Q: The target is an ANR family transcriptional regulator from Enterobacterales.

Target sequence: MSNLYYEEANHAVEMERQCHKVAEYAWTRAAQYAKNPKNKAYALGRALLNSKRHSLDERYWLLKLEGQRLHAEQKQKKAIADALQAYLCEEKVS

Starting minibinder: SLFRARDKNDGEPIFASREPWLDFRRFALRMRRSAPGPGSEDARDARFLLRIVRSLAPYFRSQ

Computed backbone of the complex, before any changes:
Amino acid sequence: MSNLYYEEANHAVEMERQCHKVAEYAWTRAAQYAKNPKNKAYALGRALLNSKRHSLDERYWLLKLEGQRLHAEQKQKKAIADALQAYLCEEKVS
Amino acid sequence: SLFRARDKNDGEPIFASREPWLDFRRFALRMRRSAPGPGSEDARDARFLLRIVRSLAPYFRSQ
């Protein structure tokens, strides 16, 4: 009987802790070994779940980086504005 | 861990996990709720996942 399904499914569970993309591929392979249609459906569902989690993690990371970039731009704009104001105040005095 | 359960299909018992199953169901429901419309890819994928959830639910309820 297909020990390959059990072996690959256990491997796929471990990969979920490391990388959702790798886990997706591992669950897809497990589905290929499955002989019981319920096991095959479960593995395909787990593969899809990991694919969607990977996509959401990637999207979140990109949004976080964009937020960090916008914050840095705002901080830089403020620093330039403060320096200009200080320069203008100094020129008035002189 | 994965667990084994009796099934009518010969030679290979159902081999799935209850804890990831609850996470699986929760994620599928969230994906359906947040999908932009019923024809979207996320809505279709959520329906597929929930079909799988329903087909395995008797085995998890009996655990």

A: All structures and binding effects here, however plausible, are computed rather than measured.

Q: Is a variant with I14A, M31A and D45A a stronger binder, a weaker one, or unchanged?

A: Weaker, by prediction. Neither it nor the starting design docks convincingly, so contacts cannot explain the drop. The start remains the running best.

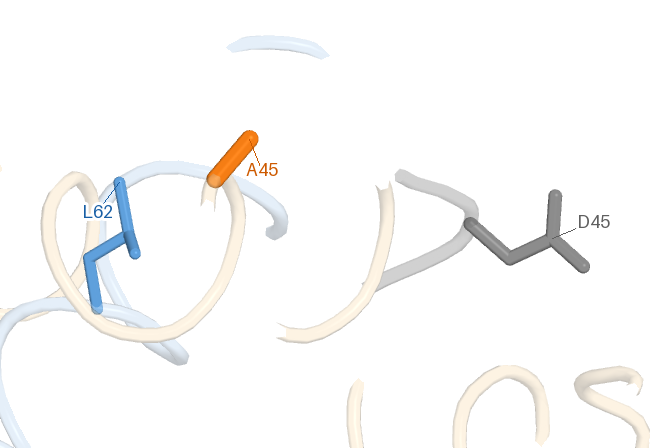
D45A near target Leu62, with the old binder laid onto the new pose; old side chains are gray, new ones orange and target residues blue. The close-ups each come from a single predicted structure, whose polar contacts are dashed; only those that persist from model to model count as bonds in the text.

Q: Would N9D with D23N be worth keeping?

A: Not especially; predicted binding hardly changes. Binder Asp9 only grazes target Asn36, and binder Asn23 finds no lasting partner. Neither mutation is kept.

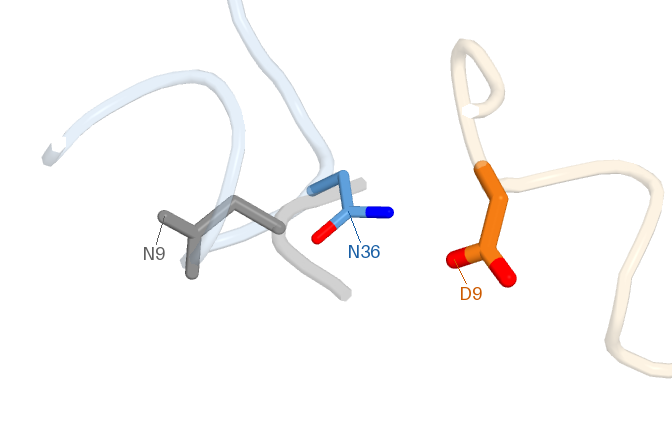
N9D beside target Asn36, with the old binder laid onto the new pose.

Q: Do I14Y and L56W raise, lower or preserve binding?

A: They are predicted to preserve it. Binder Trp56 rests against target Tyr42 and binder Tyr14 brushes target Asn39, but the added bulk brings no clear benefit. The start stays.

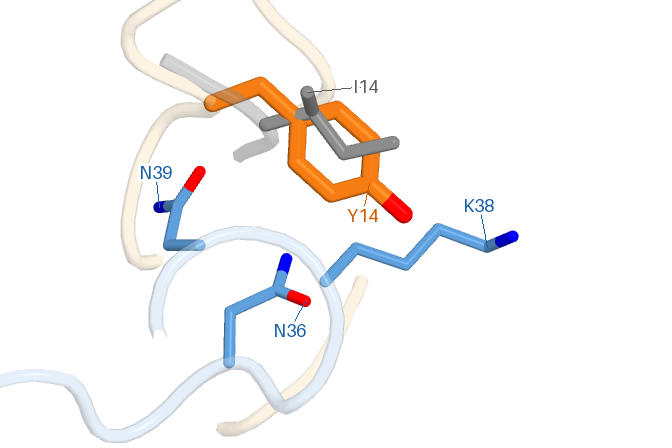
I14Y with target Asn36, Lys38 and Asn39.

Q: How would N9D, P20A and M31L fare against the running best?

A: Far better, the predictions say, and the binder now has a defined pose. Its loop residue Asp9 forms a salt bridge with target Lys38. In its first helix, Ala20 lightly contacts target Tyr42 and Arg46, and Leu31 lies against target Lys52. Replacing proline may steady that helix, though no mutation is isolated. This becomes the running best.

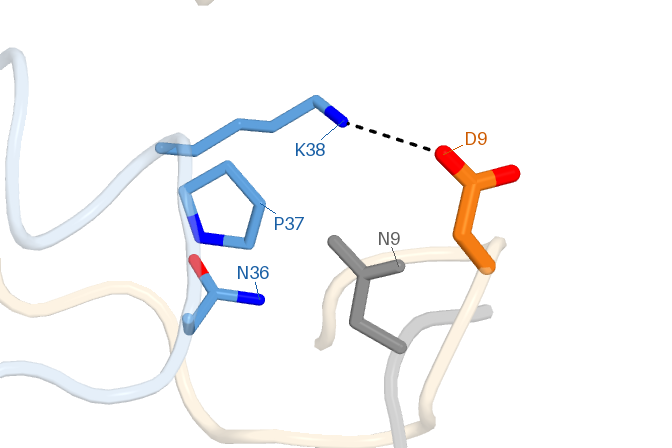
N9D with target Asn36, Pro37 and Lys38.

Q: Do I14N and D42N favour binding or disfavour it?

A: They strongly disfavour predicted binding, and the pose becomes uncertain. The binder's Ile14 had leaned on target Lys38, while Asp42, in its second helix, paired with target Lys52. Asparagine supplies neither a greasy surface nor a negative charge, so either loss could matter. Both mutations are dropped.

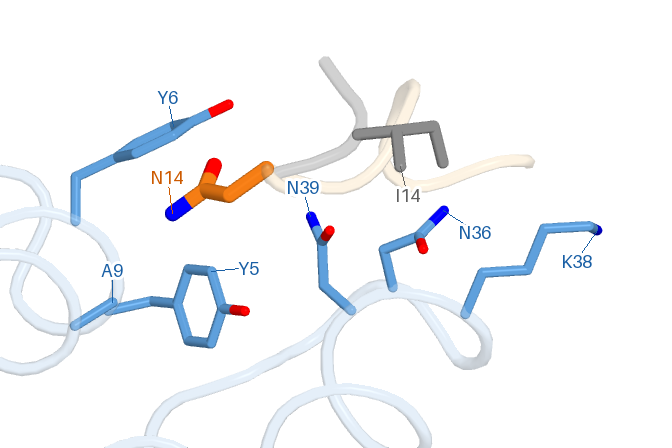
I14N laid onto the earlier pose, near target Tyr6, Asn36, Lys38 and Asn39.

Q: Do R4K, F24E and L56K tend to improve or spoil binding?

A: They spoil it badly in the model, leaving no reliable placement. Binder Arg4 only skimmed target Tyr6, but binder Phe24 covered target Tyr42, Gly45, Arg46 and Leu49, and binder Leu56 met target Lys38 and Tyr42. Charges in those two packed positions are probably costly to bury. The running best stands.

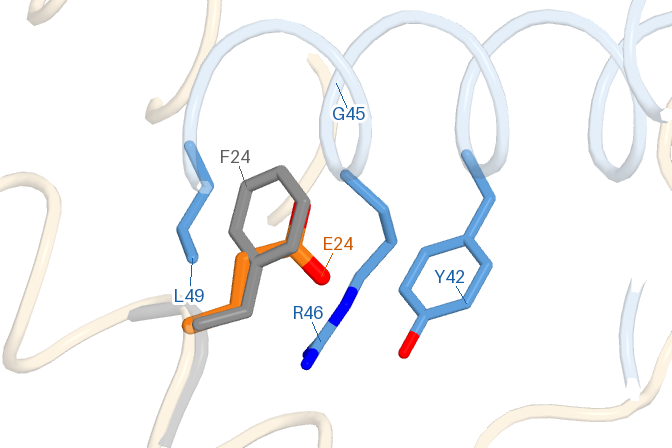
F24E laid onto the earlier pose, facing target Tyr42, Gly45, Arg46 and Leu49.

Q: Where do D7Q and F15T fall: stronger, weaker or no change?

A: Much weaker, as predicted. The binder's Phe15 reached from the loop to target Tyr5, Tyr6, Ala9, Asn10, Val13 and Trp27. Threonine adds a hydrogen bond to Tyr5 but packs against only the two tyrosines. Binder Gln7 loses the aspartate's bonds to target Asn36 and Lys38. The loop seems less well anchored, and neither mutation is kept.

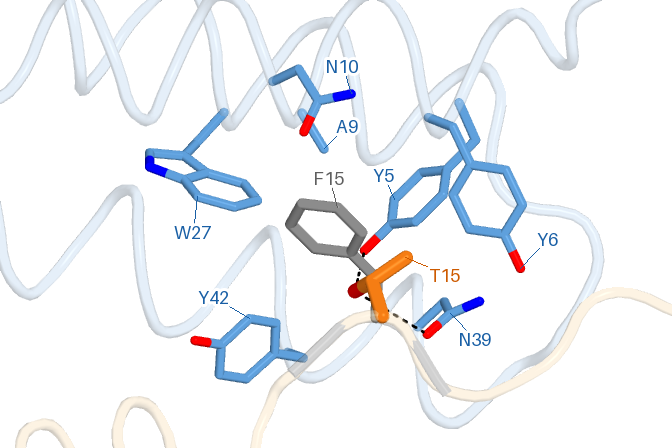
F15T among target Tyr5, Tyr6, Ala9, Asn10 and Trp27.

Q: Would P13D, I14E and F48R be worth adopting?

A: No, predicted binding declines. The binder loses Pro13's backbone hydrogen bonds to target Tyr6 and Asn39, and Ile14's packing against target Lys38. Binder Arg48 retains target Leu48 but lets go of target Leu44. A new salt bridge from binder Asp42 to target Arg59 apparently cannot compensate.

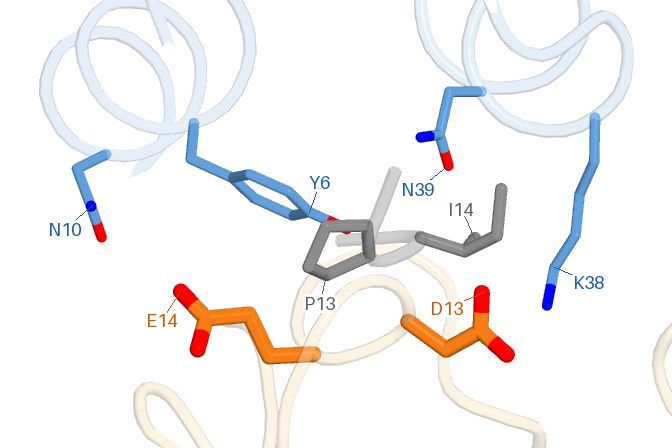
I14E and P13D near target Tyr6, Asn10, Lys38 and Asn39, with the old binder laid onto the new pose.

Q: Is binding raised, lowered or preserved by E12K and A16I?

A: Sharply lowered, according to the predictions. Binder Glu12 sat against target Asn36, which lysine scarcely reaches, and the neighbouring Asp10 and Pro13 of the binder lose hydrogen bonds. Binder Ile16 meets target Tyr42 just as alanine did. The charge reversal is the likelier culprit, since the target carries lysines nearby. The pair is set aside.

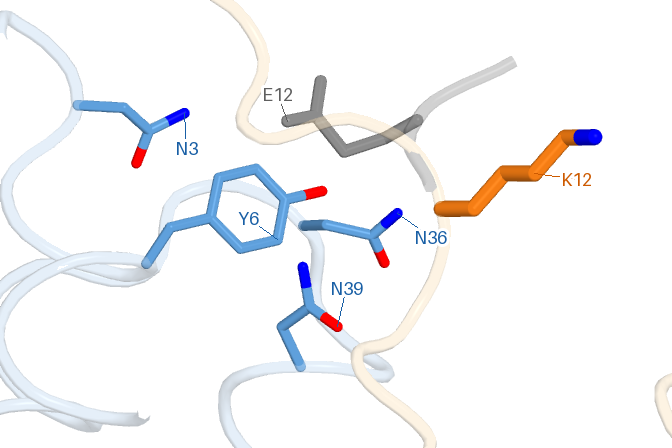
E12K with target Asn3, Tyr6, Asn36 and Asn39.

Q: How would a binder carrying R4Y and P13Y compare?

A: Likely worse than the running best, which stays. Binder Tyr4 gains packing against target Tyr6, and binder Tyr13 keeps proline's contacts. However, binder Asp9 and Asp10 lose their bonds to target Lys38 and Asn36, respectively, as binder Glu12 gains others. The rearranged loop may account for the modelled decline.

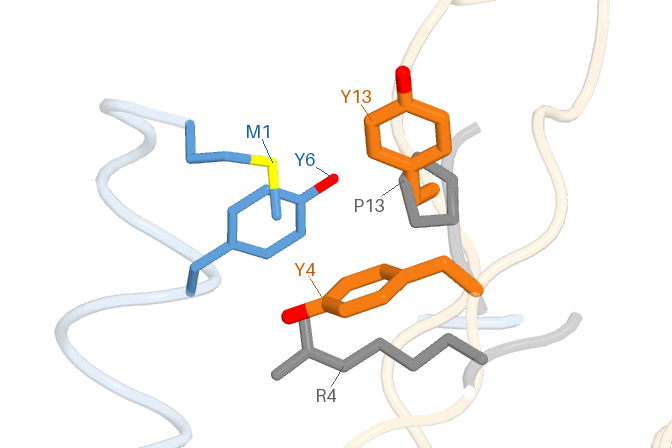
P13Y and R4Y beside target Met1 and Tyr6.

Q: Do P13T, D45M and S55E work for or against binding?

A: Heavily against it in the predictions, with no dependable pose left. The binder gives up Pro13, which rested on target Tyr6, and Asp45, which touched target Leu48 and formed a salt bridge with target Lys52. Binder Ser55 had only grazed target Lys38. Losing loop rigidity or the charge pair could explain it. None is kept.

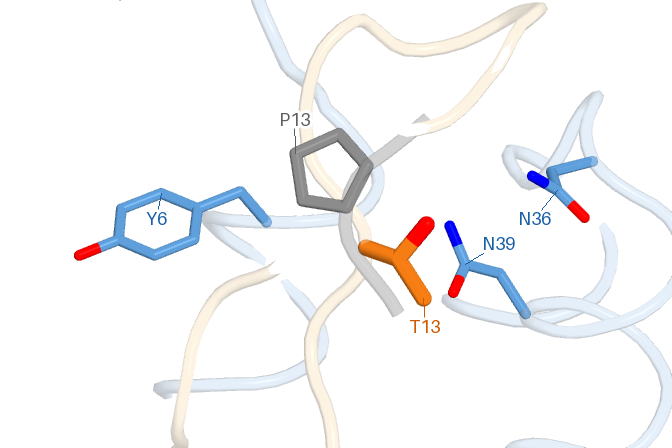
P13T with target Tyr6, Asn36 and Asn39.

Q: Would F15L with F48M improve binding or spoil it?

A: They are expected to spoil it severely, so both are dropped. Of the broad patch binder Phe15 covered, leucine retains only target Tyr5, and the backbone bond to target Asn39 disappears. Binder Met48 keeps target Leu48 but loses target Leu44. Hydrophobic character alone seems insufficient without a good fit.

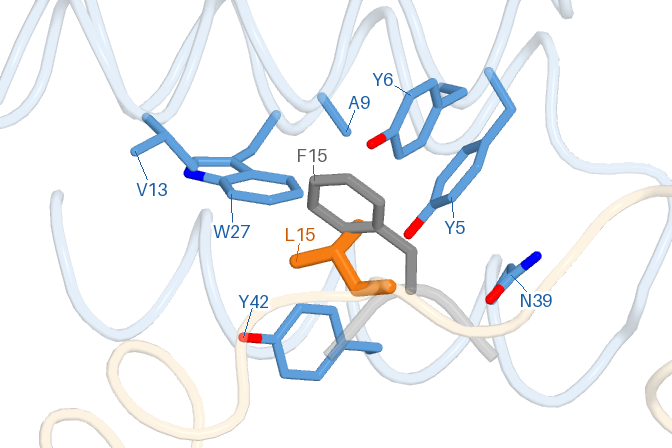
F15L among target Tyr5, Tyr6, Trp27, Asn39 and Tyr42.

Q: Do I14V and L31M make a stronger binder, a weaker one, or neither?

A: A far weaker one, by prediction. Binder Val14 only skims target Lys38, where isoleucine packed, and binder Asp9 loses its salt bridge to that lysine. Binder Met31 still meets target Lys52, so its contacts reveal little. The blame cannot be divided, and the running best holds.

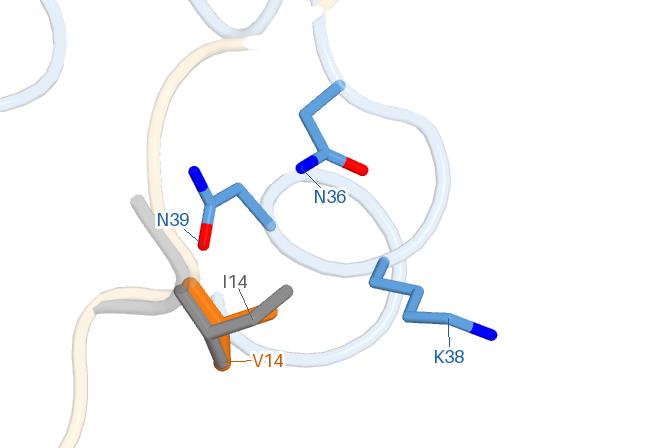
I14V with target Asn36, Lys38 and Asn39.

Q: Are A16I and F24M worth keeping?

A: Yes, predicted binding improves, making this the running best. Binder Ile16 still contacts target Tyr42, and binder Met24 covers the same four target residues as phenylalanine, perhaps more snugly given its flexibility. Binder Glu12 gains contacts with target Ala34 and Lys35 while binder Asp7 loses its own. That exchange also appears in losing variants, so the contacts leave the gain unexplained. A16I's return does strengthen the earlier suspicion of E12K.

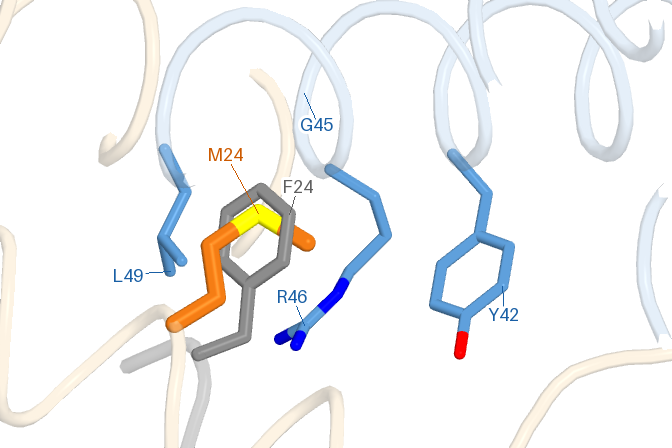
F24M against target Tyr42, Gly45, Arg46 and Leu49.

Q: Do I16L and L49F raise binding, lower it or preserve it?

A: They lower it in the model and are discarded. Binder Leu16 keeps target Tyr42, but position 49 in the binder's second helix shifts from target Gly45 and Leu48 to target Leu48 and Leu49. Binder Met24, Asp45 and Ile52 each lose a packing contact, suggesting that the larger ring nudges the helices out of place.

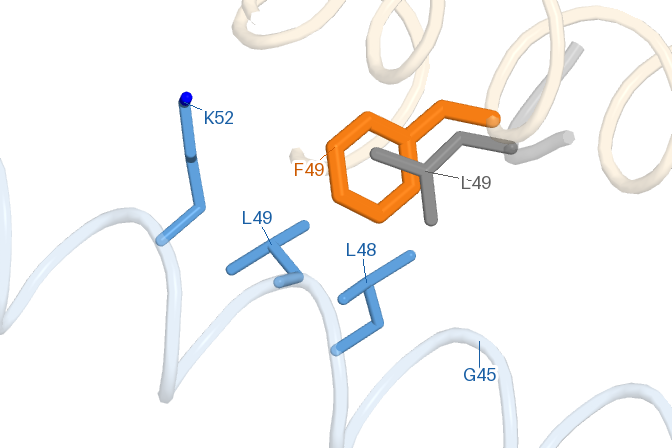
L49F with target Gly45, Leu48, Leu49 and Lys52.

Q: How would I14V with F15I fare against the running best?

A: Likely better, and on that prediction both are carried forward. Binder Val14 now packs against target Lys38. Binder Ile15 preserves what phenylalanine has in the running best: packing against target Tyr5 and Tyr6, and backbone bonds to target Tyr5 and Asn39. Binder Leu2 gains contact with target Tyr6. Branching near the backbone may suit an extended loop, but context seems to matter, since valine at 14 and threonine at 15 appeared in losing variants.

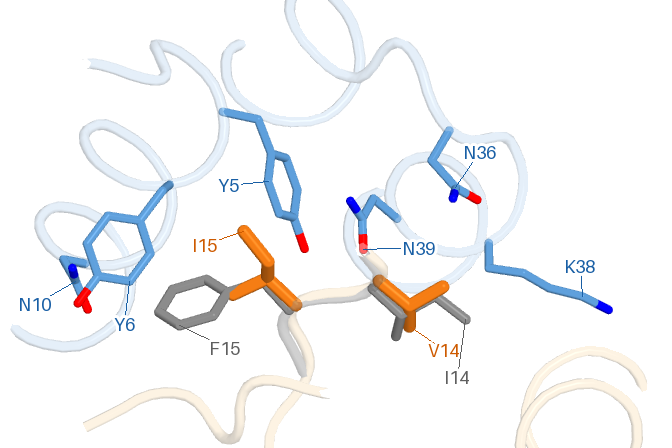
F15I and I14V with target Tyr5, Tyr6, Lys38 and Asn39.

Q: Is binding favoured or disfavoured by L2T, S55W and L56E?

A: Disfavoured, the model indicates. Binder Trp55 gains packing against target Pro37, Lys38 and Ala41. But binder Thr2 loses leucine's hold on target Tyr6 and Ala9, and binder Glu56 only brushes target Lys38 and Tyr42, where leucine packed. Those losses seem to outweigh the gain, and the running best stays.

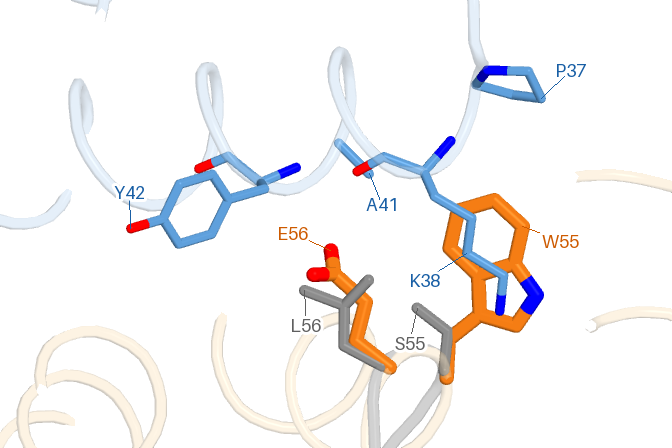
L56E and S55W near target Pro37, Lys38, Ala41 and Tyr42.

Q: Do D42E and L49N tend to improve or spoil binding?

A: They spoil predicted binding by a wide margin. Binder Glu42 keeps the charge yet loses the salt bridge to target Lys52, which binder Glu41 picks up. Binder Asn49 makes only glancing contact with target Gly45 and Leu48, a nonpolar surface that probably suits leucine better. Neither is kept.

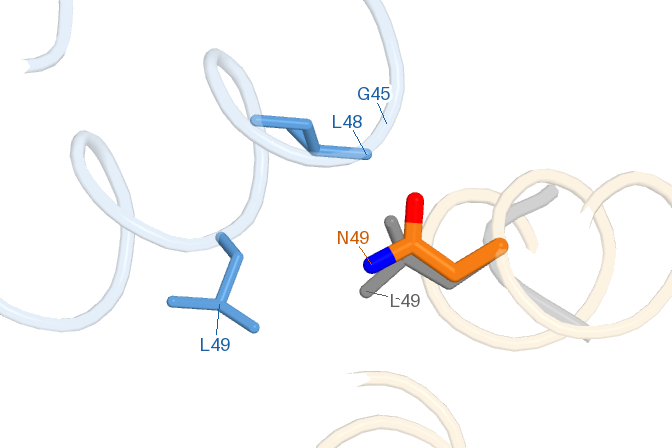
L49N facing target Gly45, Leu48 and Leu49.

Q: Which design is best overall, and what does this target want?

A: The best carries N9D, P20A, M31L, A16I, F24M, I14V and F15I. It is predicted to bind far better than the start, with a confidently modelled interface.

Final sequence: SLFRARDKDDGEPVIISREAWLDMRRFALRLRRSAPGPGSEDARDARFLLRIVRSLAPYFRSQ

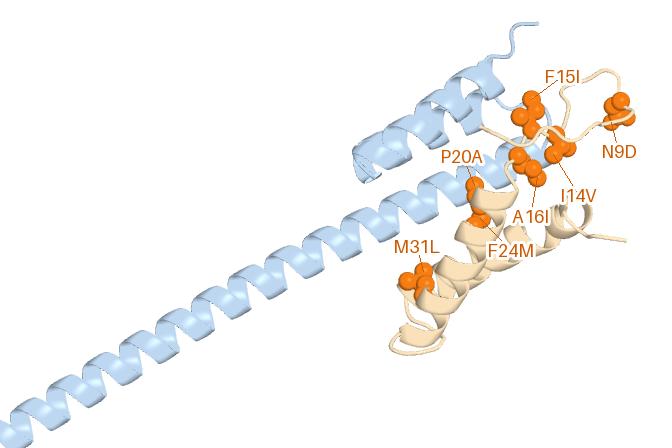
The final complex, with the target pale blue, the binder pale orange and side chains that differ from the start as orange spheres.

The predictions favour a binder loop that hydrogen-bonds through its backbone to target Tyr5, Asn39 and Tyr42. That loop uses Glu12 near target Lys35 and Asn36, proline at 13, and well-fitting hydrophobic residues at 14 to 16 against target Lys38 and the tyrosines.

In the binder's helices, they favour small Ala20 and nonpolar Met24, Phe27, Leu31, Phe48, Leu49, Ile52 and Leu56 along the target face from Lys38 to Leu56. Acidic side chains complement that face's positive charges: binder Asp23 pairs with target Arg46 and Arg53, and binder Asp42 and Asp45 with target Lys52.

Although mutations were never tested singly, the predictions argue against lysine at binder position 12, replacing Pro13, polar or charged residues at the packed positions, extra bulk at 49, and altering the aspartates that hold target Lys52.